Scientist: The target is a carrier domain-containing protein from an unclassified Nitrospirota bacterium, and the site spans several helices and their connecting loops.

The target sequence is: METAYQKEQLRRFLIEKLGRPKKIDQVSDGENLIENGMIDSLGIMHLVSYIEDTFRVKVRDEEIVPDNFESLDVISTYVSRLHH

The starting antibody Fv is: VH: EVQLQQSGPELVQPGASVKISCKTSGYTDTDYIIHWVKQSHGKSLEWIGGILPSSGRTSYKQSFKDKATLTVDKSSSTAYMELNSLTSEDSAVYYCATIKEGYWGQGTLVTVSA VL: DILLTQSPAILSVSPGERVSFSCRASQSVIRYVHWFQQRINGSPRLLIEYASNLASGIPSRFSGSGSGTDFTLTINSVESEDIADYYCQQPGFTTITFGSGTKLEIK

A model of the two together, with the target as the first chain:
């Protein structure tokens, strides 16, 4: 429930902030967002800010790597780990 | 037209701090990461860190986390880098840039003299 | 951090020659490599973005190629104004890496 809710908040943000300027209105759970160009350095900094503010967590600079951010599934899993 | 205009050269003593400014104009500067880059004489470019003006979110190269502090004043469209505890190794030209967009400031020479 | 290794450190060529600059990444960066030119006393300027896309206002004698870990900048016929340092750059997410640079000299 909480993880699914977080994932949908993240999906909405990705679409509205990063997708809409590129006329992309869908983000699948497993699609690689870095390789398809949806997430770049500007986008990732916006996403990290959103995560910190929305989920009240801290994202360390050394954890801003593709392994934690390359897809919606990966991002959602990473955010869940920060709650602990 | 995007322009990045940096503050003038600084001659400072060891142990002091310096604050370099980078005024942006042209686009809304909240849409760009303002990066800072060090270049010592005759050496390659070294990334220091970047700041996203809309949120104030910063990211630093690990070796600069205790040396540099990046800030932004959104009302004046000006980014700042403060370098603390200066030594001769900090003598360099410092650039601000929107690297992805290809815009660079003119550079600010900092000279730390004995 | 991703390391970018440029070779050689210095290229010395005659006007009109074809020259190639090498950049190797310590891990795959797909096509996220940019090339910059820095003339003496100048700020860096963008030449090539995303490995192969020529930046606005850059002469067509410049081209880029490569993907994964190996990237090449080529000047098809070197001109005297091309005397400069050339850097590859990996934009990363929030951390950015520059290569060590290659100096182009004209004989």
């Amino acid at each position: 429930m909480e993880t699914a809710y977080q994932k949908e908040q993240l999906r909405r943000f990705l679409i509205e902030k990063l997708g809409r300027p590129k006329k992309i209105d869908q983000v699948s759970d497993g699609e690689n967002l870095i390789e398809n160009g949806m997430i770049d350095s500007l986008g990732i900094m916006h996403l990290v800010s959103y995560i910190e503010d929305t989920f009240r967590v801290k994202v360390r600079d050394e954890e801003i790597v593709p392994d934690n951010f390359e897809s919606l599934d990966v991002i959602s899993t990473y955010v869940s780990r920060l709650h602990h | 037209e995007v322009q990045l205009q940096q503050s003038g050269p600084e001659l400072v003593q060891p142990g002091a701090s310096v604050k370099i400014s980078c005024k942006t104009s042209g686009y809304t500067d909240t849409d760009y990461i303002i990066h800072w880059v060090k270049q010592s004489h005759g050496k390659s470019l070294e990334w220091i860190g970047g700041i996203l003006p809309s949120s104030g979110r910063t990211s630093y190269k690990q070796s600069f986390k205790d040396k540099a502090t990046l800030t932004v004043d959104k009302s004046s469209s000006t980014a700042y880098m403060e370098l603390n505890s200066l030594t001769s190794e900090d003598s360099a030209v410092y650039y601000c840039a929107t690297i992805k967009e290809g815009y660079w400031g003119q550079g600010t020479l900092v000279t730390v003299s004995a | 951090d991703i390391l970018l290794t440029q070779s050689p450190a210095i290229l010395s060529v005659s006007p009109g020659e074809r020259v190639s600059f090498s950049c190797r990444a310590s891990q795959s960066v797909i096509r996220y490599v940019h090339w910059f030119q820095q003339r003496i006393n100048g700020s860096p300027r963008l030449l090539i973005e995303y490995a192969s896309n020529l930046a606005s206002g850059i002469p067509s004698r410049f081209s880029g190629s490569g993907s994964g870990t190996d990237f090449t900048l080529t000047i098809n016929s070197v001109e005297s104004e091309d005397i400069a340092d050339y850097y590859c750059q990996q934009p990363g997410f929030t951390t950015i890496t520059f290569g060590s640079g290659t100096k182009l000299e004209i004989k």

How should I read the results?

Colleague: All structures and outcomes are computed, and none has been confirmed by experiment. Numbering is sequential along each chain. Antibody residues carry HC or LC, for heavy or light chain, and unprefixed residues are the target's. Each step is compared with the parent, the best design so far.

Scientist: What about HC L52F with HC T58D, in CDR-H2? The leucine rests against M45 and H46, while the threonine grazes M45 and D61.

Colleague: The pair is predicted to weaken binding. The variant has no reliable placement, so its contacts can't explain why. The ring may fit poorly, or the aspartate may repel D61.

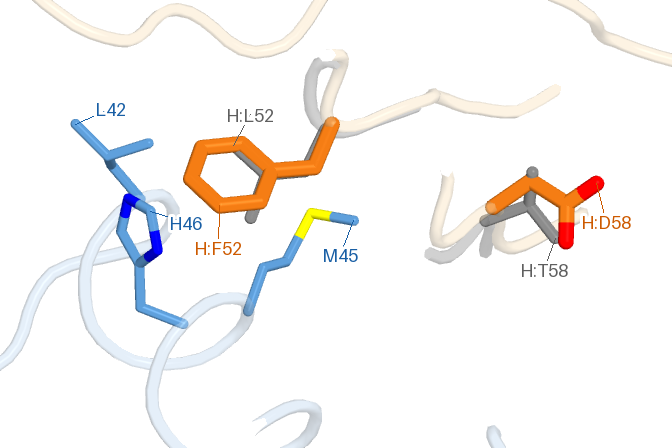
HC L52F and HC T58D on the parent's pose near L42, M45 and H46, with old side chains gray, new ones orange and target residues blue. In every panel, a dashed line is a polar contact in that particular model; the text counts only contacts that most of the models share.

Scientist: And HC L52Y, at that same contact, with HC S59N, where serine has no lasting contact?

Colleague: This too is predicted to weaken binding, and the pose is uncertain. Tyrosine may be too bulky, though the asparagine could also matter.

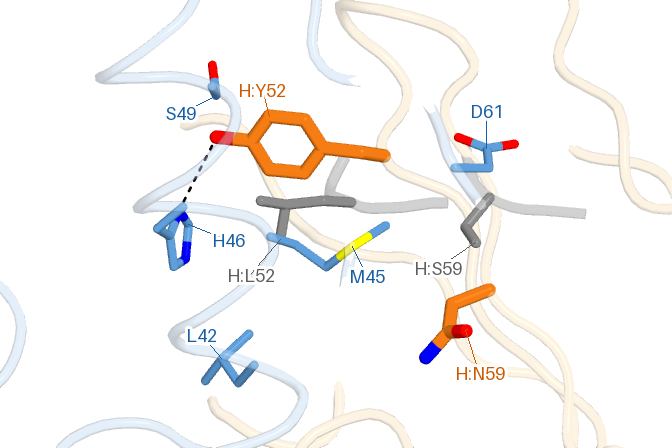
HC L52Y and HC S59N near M45, H46, S49 and D61.

Scientist: Suppose HC L52N comes with HC D31H, whose aspartate in CDR-H1 brushes L42?

Colleague: Predicted binding weakens, again without a dependable pose. A polar amide may be a poor substitute for leucine against M45.

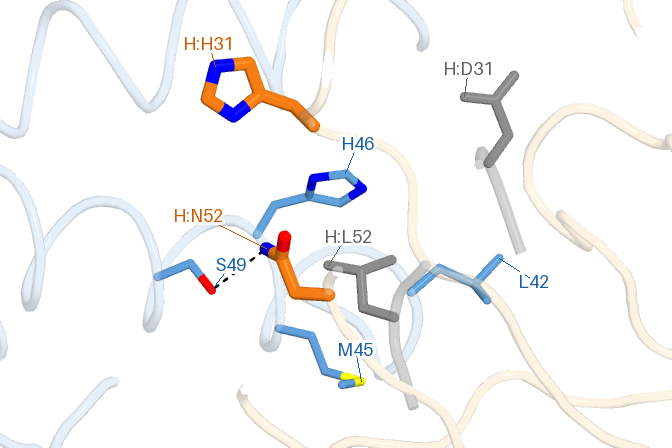
HC L52N and HC D31H near L42, M45, H46 and S49.

Scientist: In CDR-L3, the proline makes no steady contact. What does LC P91L do?

Colleague: It is predicted to strengthen binding and enters the parent. Leucine reaches D40 and L42, HC K100 meets L42, and the backbones of LC G92 and LC F93 hydrogen-bond to that of S41. HC S55 loses its bond to S49, and LC T94 loosens from I64. Leucine probably adds hydrophobic contact while freeing the loop from proline's constraint.

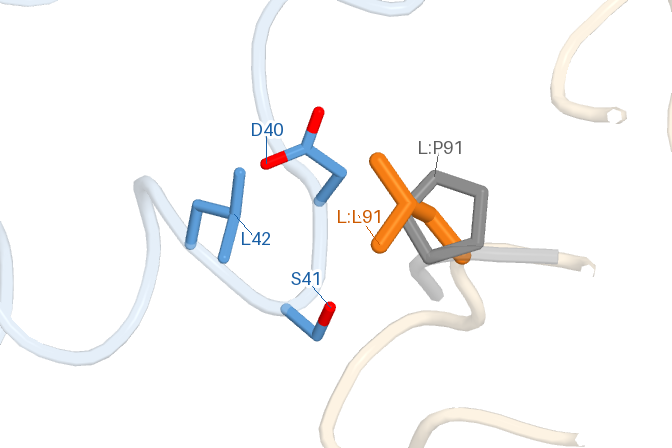
LC P91L near D40, S41 and L42, with the old binder laid onto the new pose.

Scientist: How do HC D31E and HC R57H fare? The aspartate now skims H46. The arginine lies against V48, forms salt bridges with E52 and D61, and hydrogen-bonds to the V59 backbone.

Colleague: They are predicted to weaken binding sharply, and the complex can't be placed with confidence. Histidine is shorter and mostly neutral, so it probably can't bridge both acids, although its effect isn't isolated.

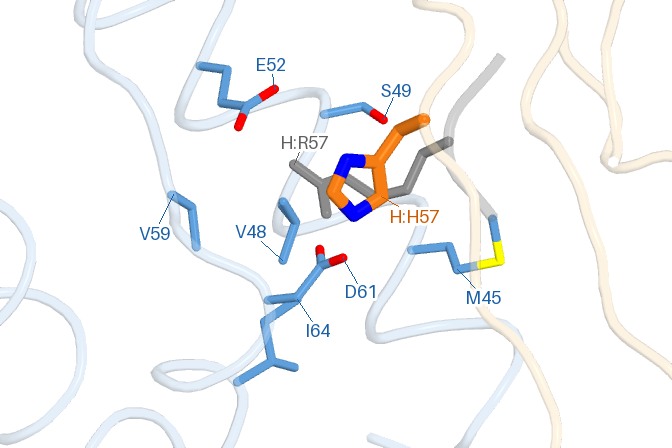
HC R57H near V48, E52, V59 and D61.

Scientist: Take HC S55D with LC F93L. The serine just reaches S49. The phenylalanine nestles among I34, I39, I44, I64, V65, P66 and F69.

Colleague: Predicted binding weakens greatly, with no trustworthy pose. Leucine may underfill that hydrophobic pocket, and the added negative charge could contribute.

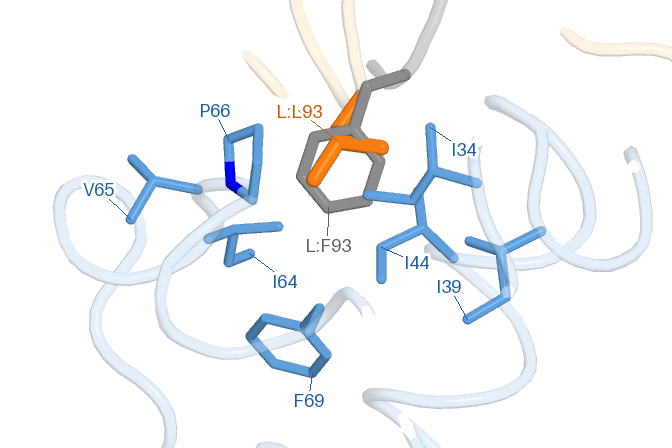
LC F93L among I34, I39, I44, I64, V65, P66 and F69.

Scientist: What about HC I99F, in CDR-H3, where isoleucine has no regular contact?

Colleague: It is predicted to weaken binding. The ring makes no steady contact either. HC D31 and HC S55 gain hydrogen bonds to H46 and S49, but HC K100 leaves L42 and LC F93 loses its bond to S41. The extra bulk may shift neighboring loops.

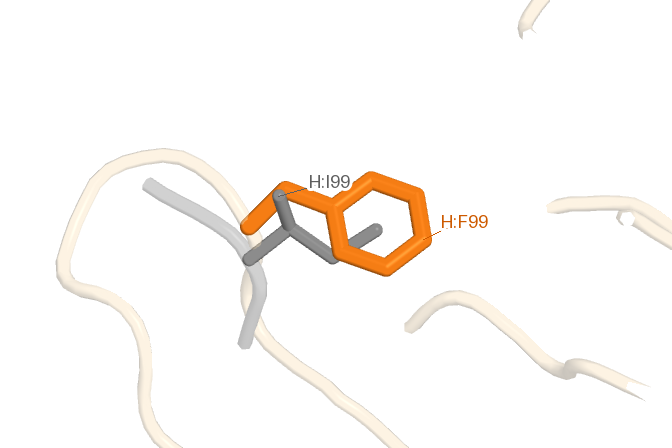
HC I99F, with the old binder laid onto the new pose and no target residue near enough to draw.

Scientist: Consider HC K100G with LC Y32N. The lysine leans on L42. The tyrosine, in CDR-L1, touches G37 and hydrogen-bonds to the N36 backbone.

Colleague: Together they are predicted to strengthen binding substantially, and both join the parent. Glycine only grazes L42, while asparagine stays against G37 and hydrogen-bonds to its backbone and to K22. HC S59 gains contact with M45, and LC I30 with N36 and G37. Smaller side chains may allow a closer approach, but the credit can't be divided.

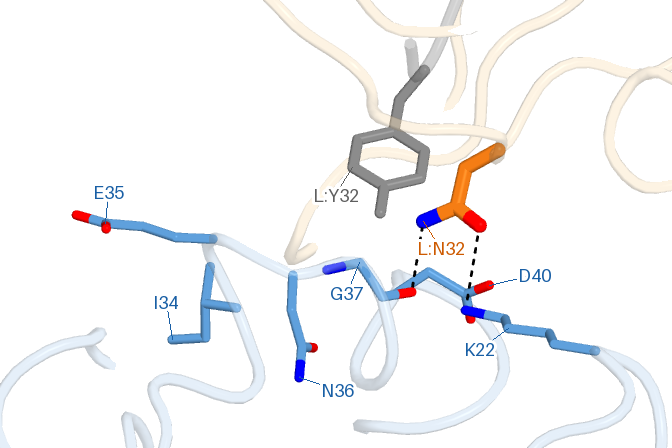
LC Y32N near K22, N36, G37 and D40.

Scientist: On this parent, what happens with HC D31S and HC L52F? The aspartate still skims H46, and the leucine touches M45 and H46.

Colleague: The step is predicted to weaken binding. Serine brushes K17 and H46, and phenylalanine contacts S49 instead of M45 and H46. Leucine may fit this helix best, though every replacement for it came with another substitution.

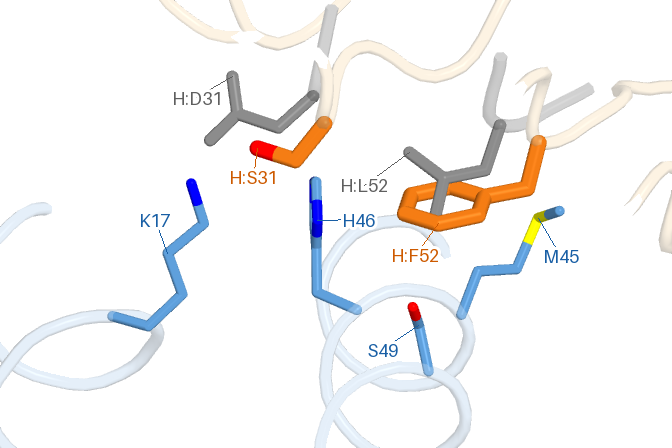
HC L52F and HC D31S near K17, M45, H46 and S49.

Scientist: And LC S52T, at a CDR-L2 position with no stable contact?

Colleague: Predicted binding is essentially unchanged, so the parent stays. Threonine also remains clear of the target, presumably leaving its methyl nothing to do.

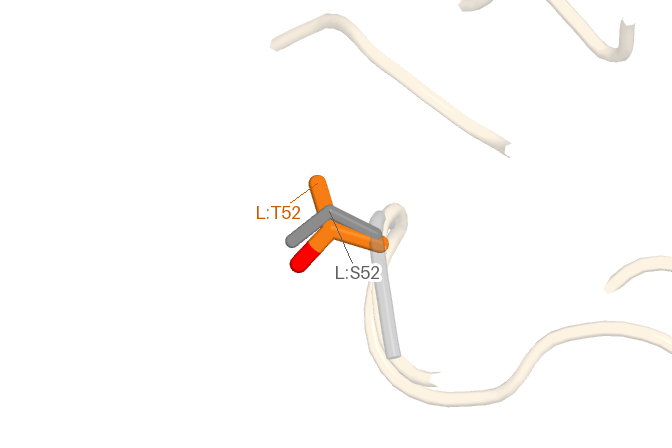
LC S52T, with no target residue near enough to draw.

Scientist: What of HC G100R with LC L91V? The glycine grazes L42, and the leucine sits against D40 and L42.

Colleague: They are predicted to weaken binding markedly. Arginine hardly reaches L42, while valine keeps both contacts. LC N32 trades its bonds to K22 and G37 for one to D40, and LC I30 leaves G37. Either size change might displace CDR-L1.

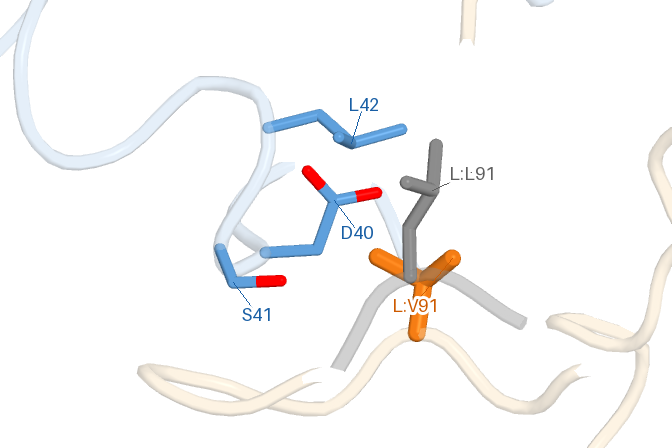
LC L91V near D40, S41 and L42.

Scientist: Suppose LC L91D replaces that leucine, alongside HC S59G, where serine touches M45?

Colleague: Predicted binding weakens steeply. The aspartate still contacts L42 and D40, placing two negative charges together, which probably costs. Glycine also gives up most of the M45 contact, and LC I30 leaves G37.

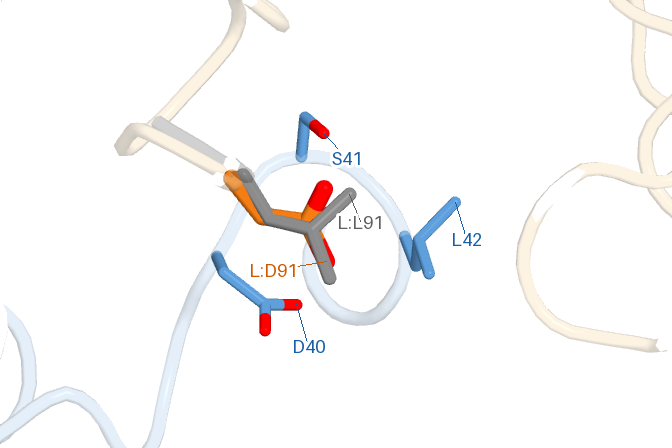
LC L91D near D40, S41 and L42.

Scientist: How about HC I33M with LC Y50F? The isoleucine meets L42, M45 and H46, and the tyrosine lies against P21 and K22.

Colleague: Binding is predicted to stay about level, and neither is kept. Methionine retains only M45, and phenylalanine only K22. New contacts, including HC R57 with M45 and I64 and HC I99 with L42, may compensate.

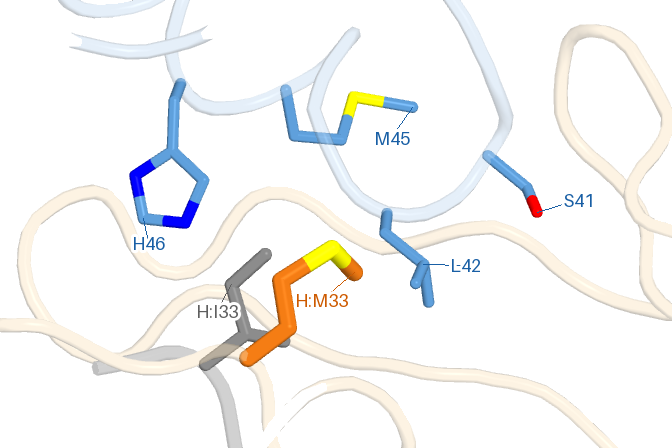
HC I33M near S41, L42, M45 and H46.

Scientist: And HC I33H there, with LC T94I, whose threonine brushes S41, I44 and I64?

Colleague: That pair is predicted to weaken binding severely. Histidine keeps only M45, and the new isoleucine skims S41 and I64. Methionine lost the same contacts without a net penalty, so histidine's polarity or the CDR-L3 substitution may be responsible.

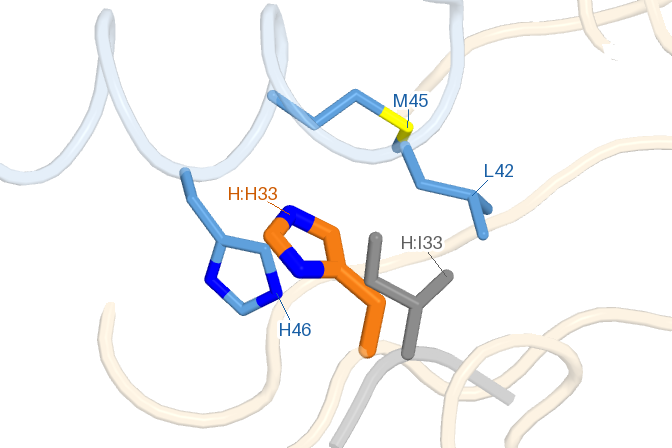
HC I33H near L42, M45 and H46.

Scientist: What if HC I33W comes with LC G92N, where glycine's backbone bonds to that of S41?

Colleague: Predicted binding hardly shifts, and the parent stands. Tryptophan touches M45 and H46, and asparagine keeps a backbone bond to S41. LC F93 loses its bond to S41 and HC L52 leaves M45, but LC Y50 bonds to D40 and HC H35 moves from L42 to M45. Gains and losses apparently cancel.

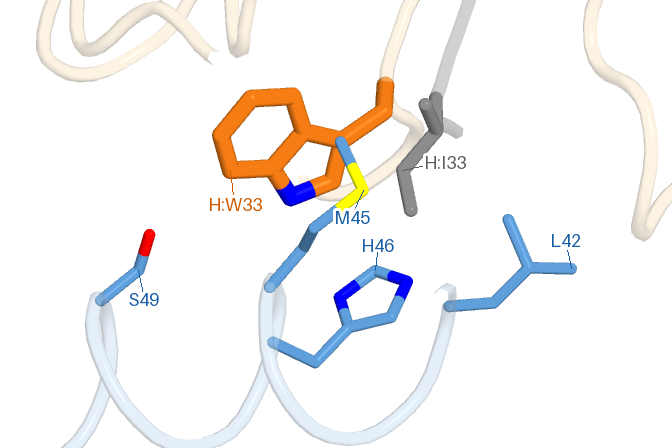
HC I33W near L42, M45, H46 and S49.

Scientist: What about HC P53V with LC I30A? The proline has no steady contact, and the isoleucine lies along E35, N36 and G37.

Colleague: They are predicted to strengthen binding, and both are kept. Valine stays off the target, alanine only skims those three residues, and HC D31 gains a hydrogen bond to H46. The contacts don't fully explain it, though replacing proline may let the HC loops settle differently.

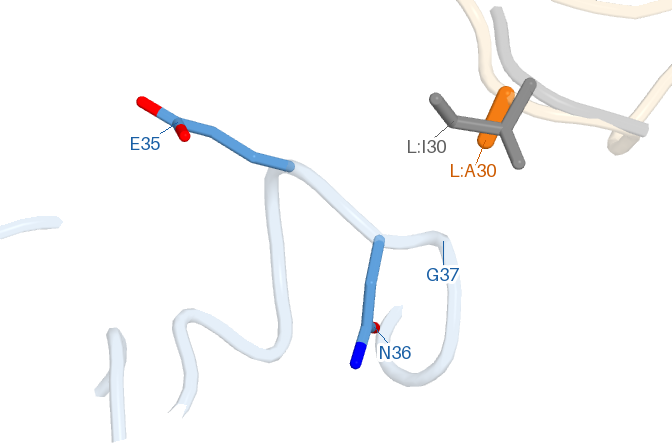
LC I30A near E35, N36 and G37.

Scientist: Which design comes out best overall?

Colleague: That one, carrying HC P53V, HC K100G, LC I30A, LC Y32N and LC P91L. It is predicted to bind far more strongly than the start, with a confidently modelled interface.

Its sequence is: VH: EVQLQQSGPELVQPGASVKISCKTSGYTDTDYIIHWVKQSHGKSLEWIGGILVSSGRTSYKQSFKDKATLTVDKSSSTAYMELNSLTSEDSAVYYCATIGEGYWGQGTLVTVSA VL: DILLTQSPAILSVSPGERVSFSCRASQSVARNVHWFQQRINGSPRLLIEYASNLASGIPSRFSGSGSGTDFTLTINSVESEDIADYYCQQLGFTTITFGSGTKLEIK

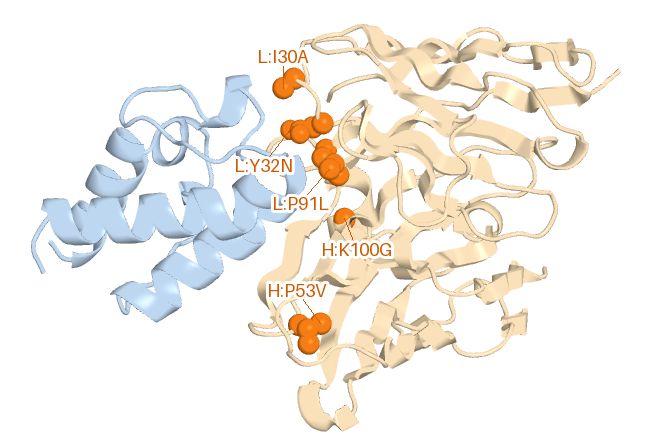
The whole final complex, with the target pale blue, the binder pale orange and side chains that differ from the start as orange spheres.

Scientist: So what does this target want from a binder?

Colleague: The predictions favor an aromatic ring at LC F93 in the hydrophobic pocket, and a long, positive side chain at HC R57 bridging E52 and D61. They favor leucine at LC L91 against D40 and L42, with the adjoining backbone bonded to S41. Around M45, they favor leucine at HC L52 and a hydrophobic residue at HC I33, where size seems flexible.

At the edges, LC N32 supplies a small amide for K22 and G37, and HC D31 an acid for K17 and H46. Small residues at HC G100 and LC A30 also appear suitable.

The predictions argue against negative charge beside D40, extra bulk at HC I99 or HC G100, and shortening the side chains at HC R57 or LC F93. Most of these preferences are inferred from paired substitutions, with only LC P91L and HC I99F shifting predicted binding in isolation.